Fitting a minibinder to a greasy patch on a DNA repair protein

How do you grip a surface that offers almost nothing but grease? The site here is made of leucines, prolines, methionines and a valine, with a glycine and one polar glutamine among them. With so few side chains able to form hydrogen bonds, a binder has to match the shape of the patch without burying polar groups that find no partner.

The target is the methylated-DNA-(protein)-cysteine S-methyltransferase DNA binding protein from Hyphomicrobium, possibly just one domain of it, and the binder has 63 residues. Every structure and binding outcome described here is computed rather than measured.

Target sequence: MVLPVKAELLKLLRKIPLGRVASSDRLASELGVPAPLVVMLMGQLSEDERDLVPWHRVVAKGGAIGRGPHRDQQFARLVREGVMVSPAGIVQDLERHMISGFDDKSLLAKAPEEPSKMGGRSRGMKDRP

Starting binder: SNLSRKERIMRKKRRPAAIILAWARRMKKAGVITEEEAKEIKDSVKEWLKSEGFNDAFIDLLD

Folding the sequences together gives this model.
Amino acid sequence: MVLPVKAELLKLLRKIPLGRVASSDRLASELGVPAPLVVMLMGQLSEDERDLVPWHRVVAKGGAIGRGPHRDQQFARLVREGVMVSPAGIVQDLERHMISGFDDKSLLAKAPEEPSKMGGRSRGMKDRP
Amino acid sequence: SNLSRKERIMRKKRRPAAIILAWARRMKKAGVITEEEAKEIKDSVKEWLKSEGFNDAFIDLLD
Repeated sequence: MVLPVKAELLKLLRKIPLGRVASSDRLASELGVPAPLVVMLMGQLSEDERDLVPWHRVVAKGGAIGRGPHRDQQFARLVREGVMVSPAGIVQDLERHMISGFDDKSLLAKAPEEPSKMGGRSRGMKDRP
Repeated sequence: SNLSRKERIMRKKRRPAAIILAWARRMKKAGVITEEEAKEIKDSVKEWLKSEGFNDAFIDLLD
């Protein structure tokens, strides 16, 4: 039997887009549960569950990846998705990769590099080297 | 203090577990989760603490 809160966590994990990450704090806020509960549930994922959801896209609030037995796999998966991680295990350019929420607007704002803002304000990303 | 490294780690893990269990009790009282759901959360916490090295006597106090 899967706890309803764990089932909802797994559903949220599946929403994290390729090339993006979410903090355990954000997941907890979205679920309406304490952050330690999310941390516990993430640590208790089975091998089968880890094969079905993008668990590697969950990081600490400051961008640190996990330090347990799955660290090297998390590192490799993130790098493959274009999420650079320092040797110390910190996601680089975190503000670019971190989702701000699980509403459609927050998730869609990450996937395309196209303008999604109202008000005509230009994005500065095209001017960067 | 002369606590062992294991005892210091175990003391630091008590607060996260207490936070989860207090939340589960409140949600059950408020009717947001069922008694079965609250029990499953408690059981998950017990398994988590056991994997972190807490003894059964301490874990049994969480009932």

At the outset, the binder's first helix lays Pro16, Ile19, Ile20 and Trp23 across the target's Val33, Pro34, Pro36 and Leu37. On its second helix, Glu37, Glu40 and Ile41 cover the target's N-terminal Met1, Leu3 and Pro4, while Ser44, Val45 and Trp48 face the target's Met40 and Gln44. Each candidate is made by mutating the best design so far, the incumbent, and is compared with it.

Swap in W48Q and the binder ends up a stronger one, by prediction. The binder's Trp48, on the second helix, rests against the target's Met40. Glutamine keeps that contact and adds a hydrogen bond to the target's Gln44. An amide plausibly suits this spot, where a greasy side chain neighbors a polar one. This candidate becomes the incumbent.

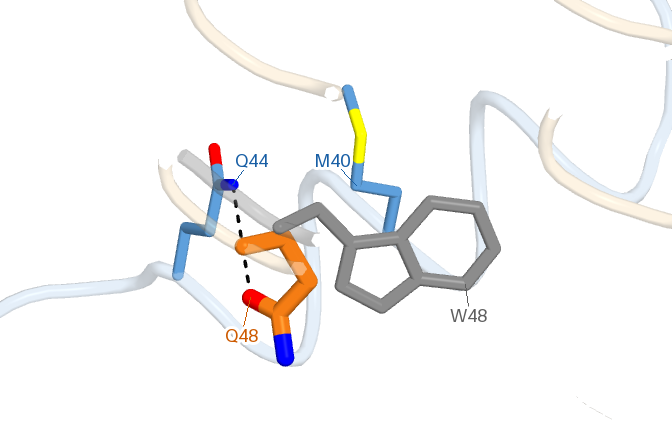
W48Q beside the target's Met40 and Gln44, with the old side chain in gray, the new one in orange and target residues in blue. These views use one predicted model apiece and draw its polar contacts as dashes; the text goes by what most predictions agree on, which may be fewer bonds.

After S44M/F54I, the binder shows a large predicted gain in affinity. Its Ser44 touches the target's Met40 and makes a backbone hydrogen bond with Gln44, whereas the long, flexible methionine lies against Met40, Leu41 and Gln44. Binder position 54 sits in a loop and has no lasting contact with either residue in place. Better nonpolar filling at 44 is the likelier cause, though the mutations are not tested apart. Both are carried forward.

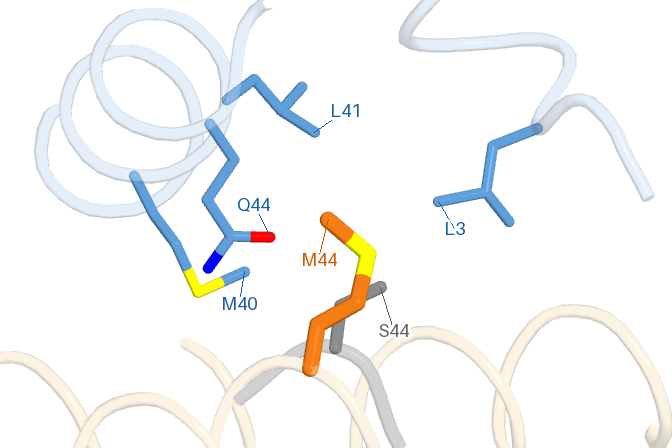
S44M with the target's Leu3, Met40, Leu41 and Gln44.

When W23F/E37M is introduced, predicted binding declines sharply. On the first helix, phenylalanine meets the same target residues as tryptophan, Val33, Pro34 and Leu37, with a smaller ring. On the second, Glu37 spans the target's Met1, Leu3 and Pro4, but methionine reaches only Pro4. Either change could be responsible, and the incumbent stays.

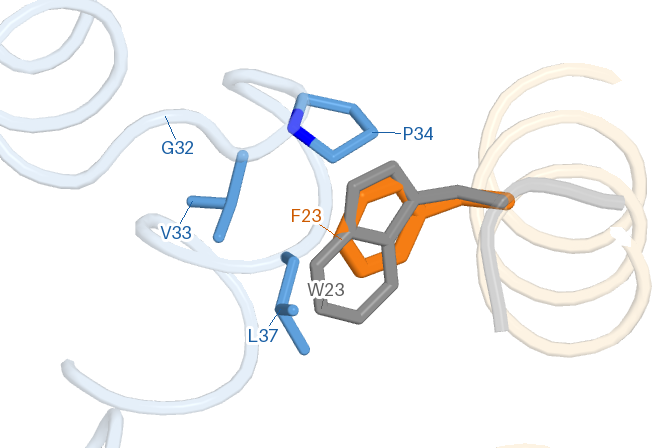
W23F with the target's Gly32, Val33, Pro34 and Leu37.

Swap in E37Q and the binder is expected to end up much weaker. Glutamine still touches the target's Met1, Leu3 and Pro4, although the binder's Gln48 loses hold of the target's Met40. The local contacts do not explain so large a drop. Since the two side chains are nearly the same shape, the missing negative charge is a reasonable suspect.

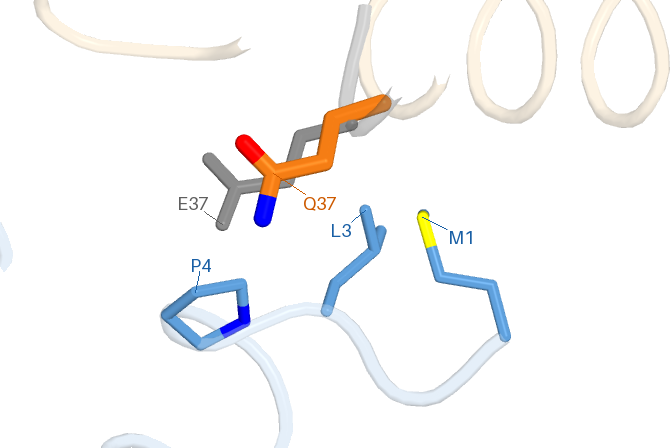
E37Q with the target's Met1, Leu3 and Pro4.

After P16L, the modelled affinity falls far below the incumbent's. Leucine touches the target's Pro36 just as the binder's proline does, but the binder's Ile19 slips off Pro36 and its Gln48 off Met40. The bulkier side chain may shift how the first helix is seated in this design.

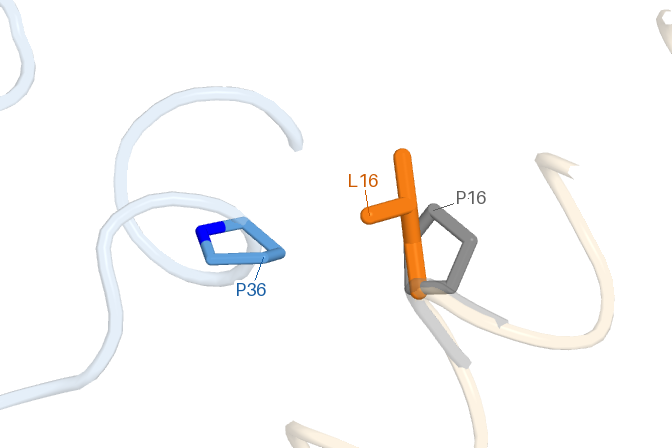
P16L next to the target's Pro36.

When I20L is introduced, computed binding declines steeply. The binder's Ile20 sits at the center of the patch, against the target's Pro36, Leu37 and Met40. With leucine, the complex has no reliable predicted arrangement, so there are no new contacts to read. These side chains differ only in where they branch, which suggests that shape matters here as well as greasiness.

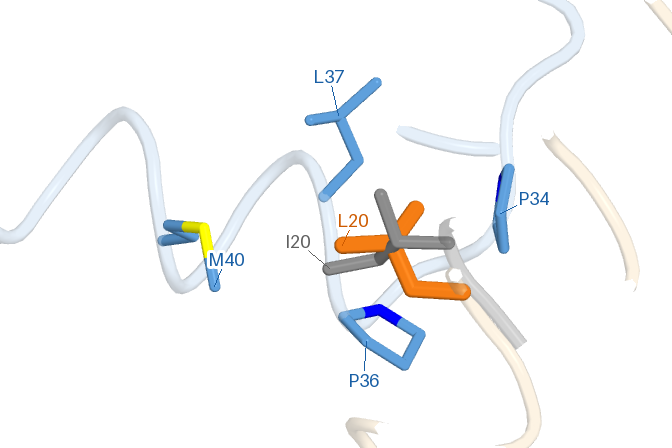
I20L among the target's Pro34, Pro36, Leu37 and Met40.

Swap in E37L and the prediction is a weaker binder. Of the target's Met1, Leu3 and Pro4, leucine keeps only Pro4. Elsewhere the binder's Ile19, Trp23 and Ile41 lose their respective contacts with the target's Pro34, Leu37 and Leu3. A nonpolar residue looks natural beside these neighbors, yet it seems to loosen both helices' grip.

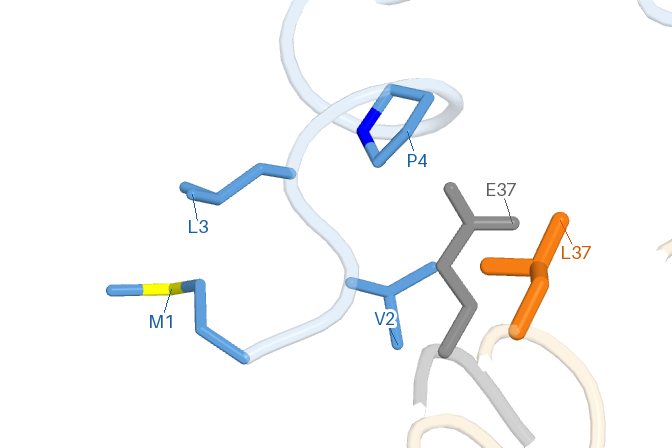
E37L with the target's Met1, Val2, Leu3 and Pro4.

After I19D/Q48Y, the binder shows a heavy loss in predicted affinity. Its Ile19 covers the target's Pro34 and Pro36, while aspartate only grazes Pro34. Tyrosine at 48 keeps the contact with the target's Met40 but gives up the hydrogen bond to Gln44. A new hydrogen bond from the binder's Trp23 to the backbone of the target's Gly32 does not compensate. A charge is a poor match for proline rings, but both mutations may contribute.

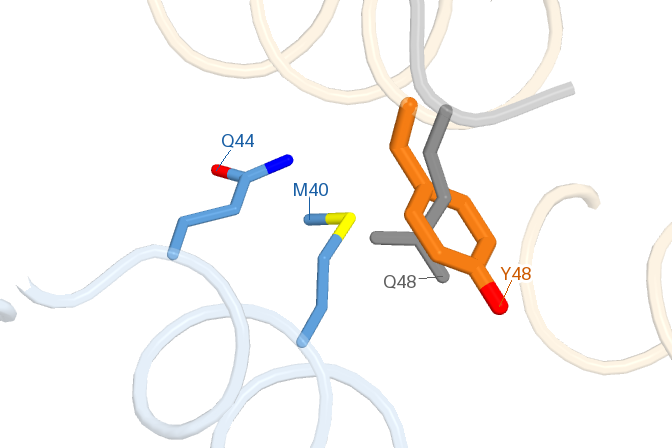
Q48Y with the target's Met40 and Gln44.

When P16N is introduced, predicted binding improves. Asparagine touches the target's Pro36, as proline does, so the contacts do not account for the gain. A small polar side chain may suit this edge of the interface, and asparagine also restores the backbone NH that proline lacks. This candidate is the new incumbent.

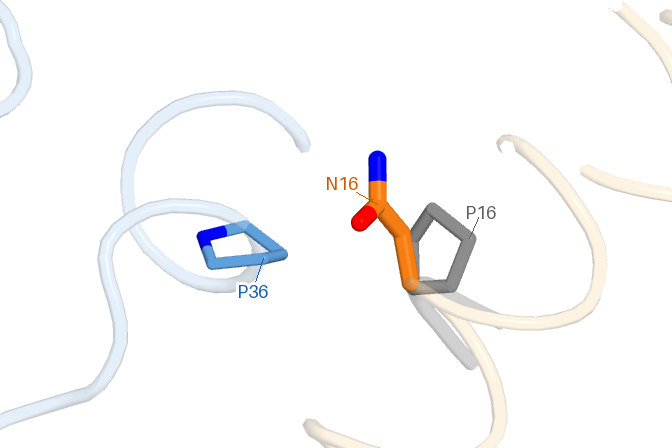
P16N next to the target's Pro36.

Swap in R15K/E37Q and the binder ends up weaker in the prediction. Neither arginine nor lysine at position 15, on the first helix, holds a contact with the target. The binder's Glu37 now lies against the target's Leu3 and Pro4, and glutamine retains only Pro4. Given the earlier E37Q candidate, position 37 is the likelier cause.

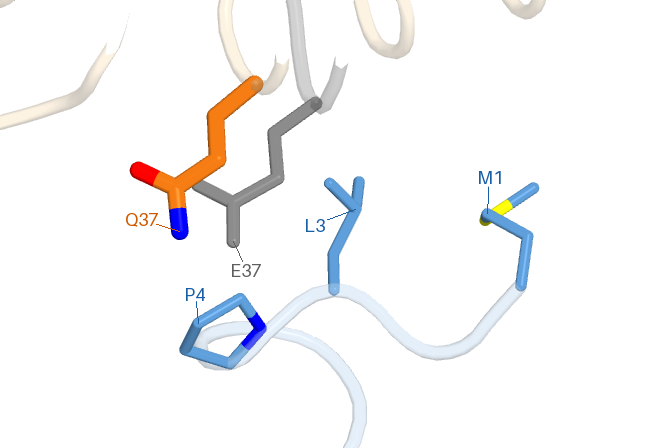
E37Q, made together with R15K, near the target's Met1, Leu3 and Pro4.

After I9D/E37Q, the binder is expected to lose affinity. Position 9, early in the first helix, makes no persistent target contact as isoleucine or aspartate. This time the binder's Gln37 keeps the target's Leu3 and lets go of Pro4, again covering less than glutamate does.

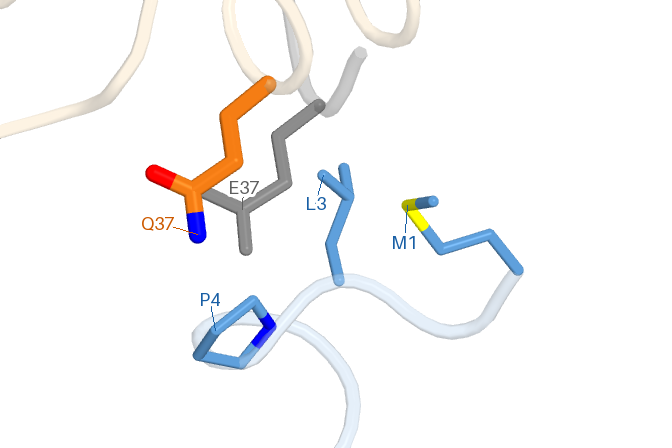
E37Q, made together with I9D, near the target's Met1, Leu3 and Pro4.

When E37Q alone is introduced into this incumbent, modelled binding declines greatly. Glutamine only brushes the target's Leu3 and Pro4. The binder's Met44 picks up the target's Leu3 but stops resting against Gln44, and its Ile20 loses Met40. Every replacement for Glu37 so far removes a negative charge, which might be attracted to the target's nearby amino terminus or its basic residues. That remains an inference, as no salt bridge is seen.

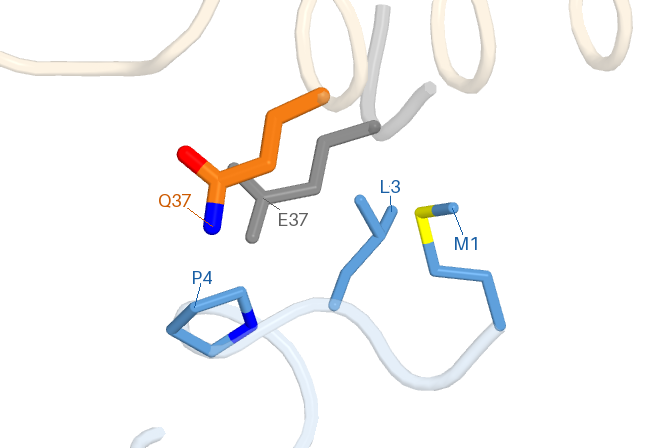
E37Q on its own, with the target's Met1, Leu3 and Pro4.

Swap in S4T/I9D and the binder is predicted to bind much like the incumbent. Both positions lie early in the first helix and neither engages the target consistently, before or after, which probably explains the indifference. The mutations are not kept.

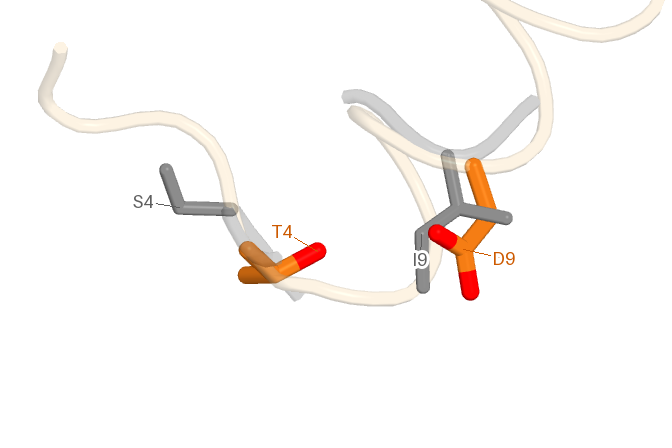
S4T and I9D, with no target residue close enough to draw.

After I19S/M44S, the binder shows a large loss in computed affinity. Serine at 19 leaves the target's Pro36 and scarcely reaches Pro34. Serine at 44 keeps the target's Met40 but gives up Leu41 and Gln44, including the backbone hydrogen bond. The binder's Trp23 again bonds to the backbone of the target's Gly32, without rescuing the result. Both serines presumably leave greasy surface uncovered, and their shares of the loss cannot be separated.

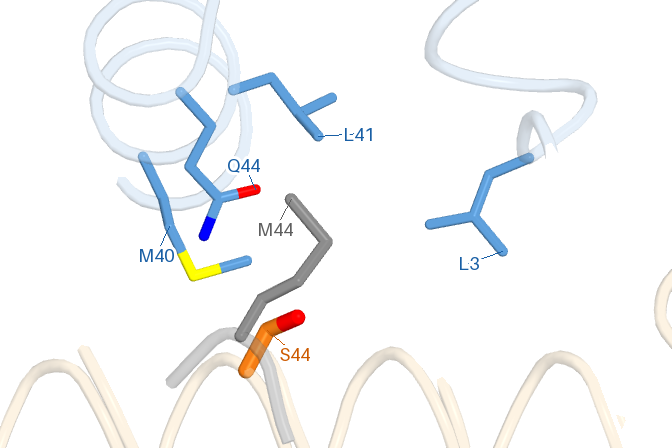
M44S with the target's Leu3, Met40, Leu41 and Gln44.

When I9D is introduced by itself, predicted binding holds steady, and the incumbent stays. Neither side chain settles against the target. This points to the change at binder position 37 as the source of the loss with I9D/E37Q.

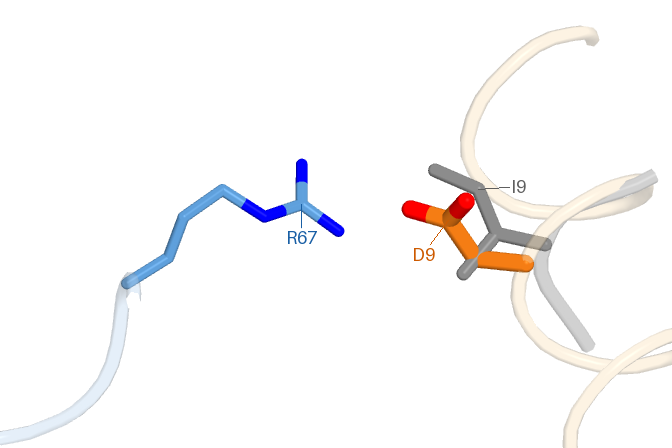
I9D with the target's Arg67.

Swap in N16L/Q48W and the expected binding is about the same as the incumbent's, though the binder sits differently. Position 16 moves from the target's Pro36 to its Leu37, and position 48 from Met40 to Pro34. Leucine and tryptophan each fared worse at these positions earlier, but here they have different partners, so the tie says little about the original arrangement. Neither is kept.

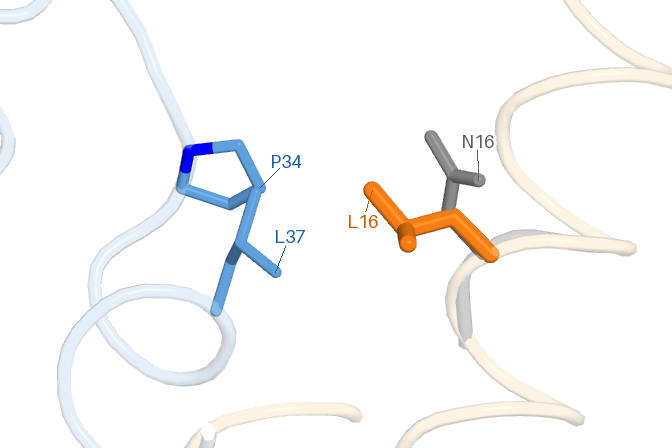
N16L with the target's Pro34 and Leu37, the old binder laid onto the new pose.

After K6R, the binder shows predicted parity with the incumbent. One positive side chain replaces another near the start of the first helix, and neither maintains a contact with the target. The mutation is not carried forward.

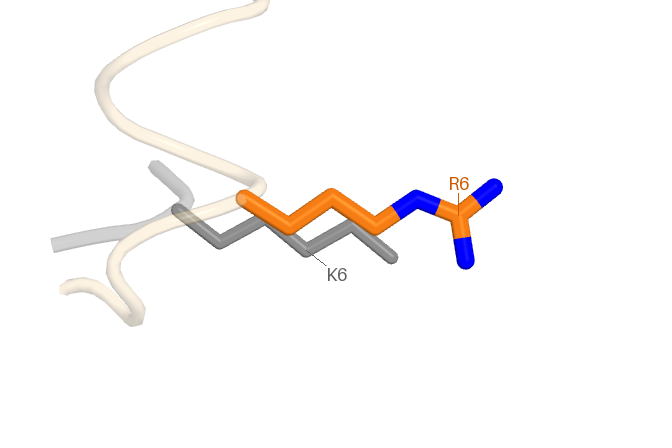
K6R, with no target residue near enough to draw.

The best design overall is the one carrying P16N/S44M/W48Q/F54I. It is predicted to bind far better than the starting design, and its interface is modelled with confidence.

Final binder: SNLSRKERIMRKKRRNAAIILAWARRMKKAGVITEEEAKEIKDMVKEQLKSEGINDAFIDLLD

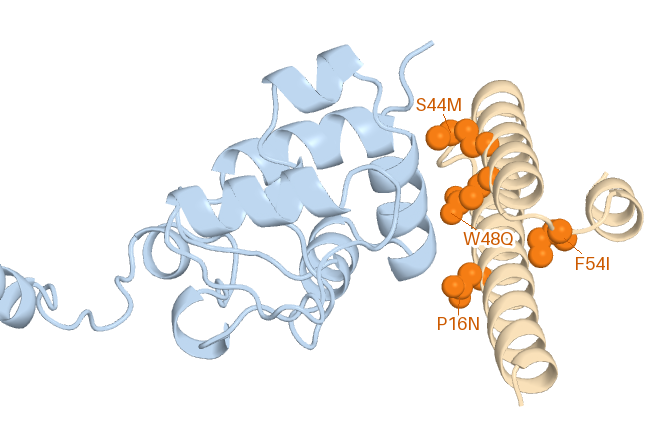
The whole final complex, with the target in pale blue, the binder in pale orange and the side chains that differ from the start as orange spheres.

The predictions favor a closely fitted nonpolar center with polar residues at its edges. On the binder's first helix, that means Ile19 over the target's Pro34 and Pro36, Ile20 against Pro36, Leu37 and Met40, and Trp23 across Val33, Pro34 and Leu37. On the second, it means a long nonpolar side chain, Met44, reaching the target's Met40, Leu41 and Gln44, with the binder's Val45 also on Met40 and its Ile41 on Leu3. The evidence for positions 19, 23 and 44 comes from paired mutations, and 41 and 45 are never varied.

At the edges, the predictions favor the binder's Asn16 beside the target's Pro36 and its Gln48 beside Met40, although the hydrogen bond from Gln48 is absent in the final model. They also favor an acidic Glu37 by the target's N-terminal stretch, which the binder's Glu36 and Glu40 touch as well. They disfavor neutral replacements for Glu37, leucine at 20, small polar residues at 19 or 44 in the pairs tried, and, in this pose, leucine at 16. The changes tried at binder positions 4, 6 and 9 make little predicted difference.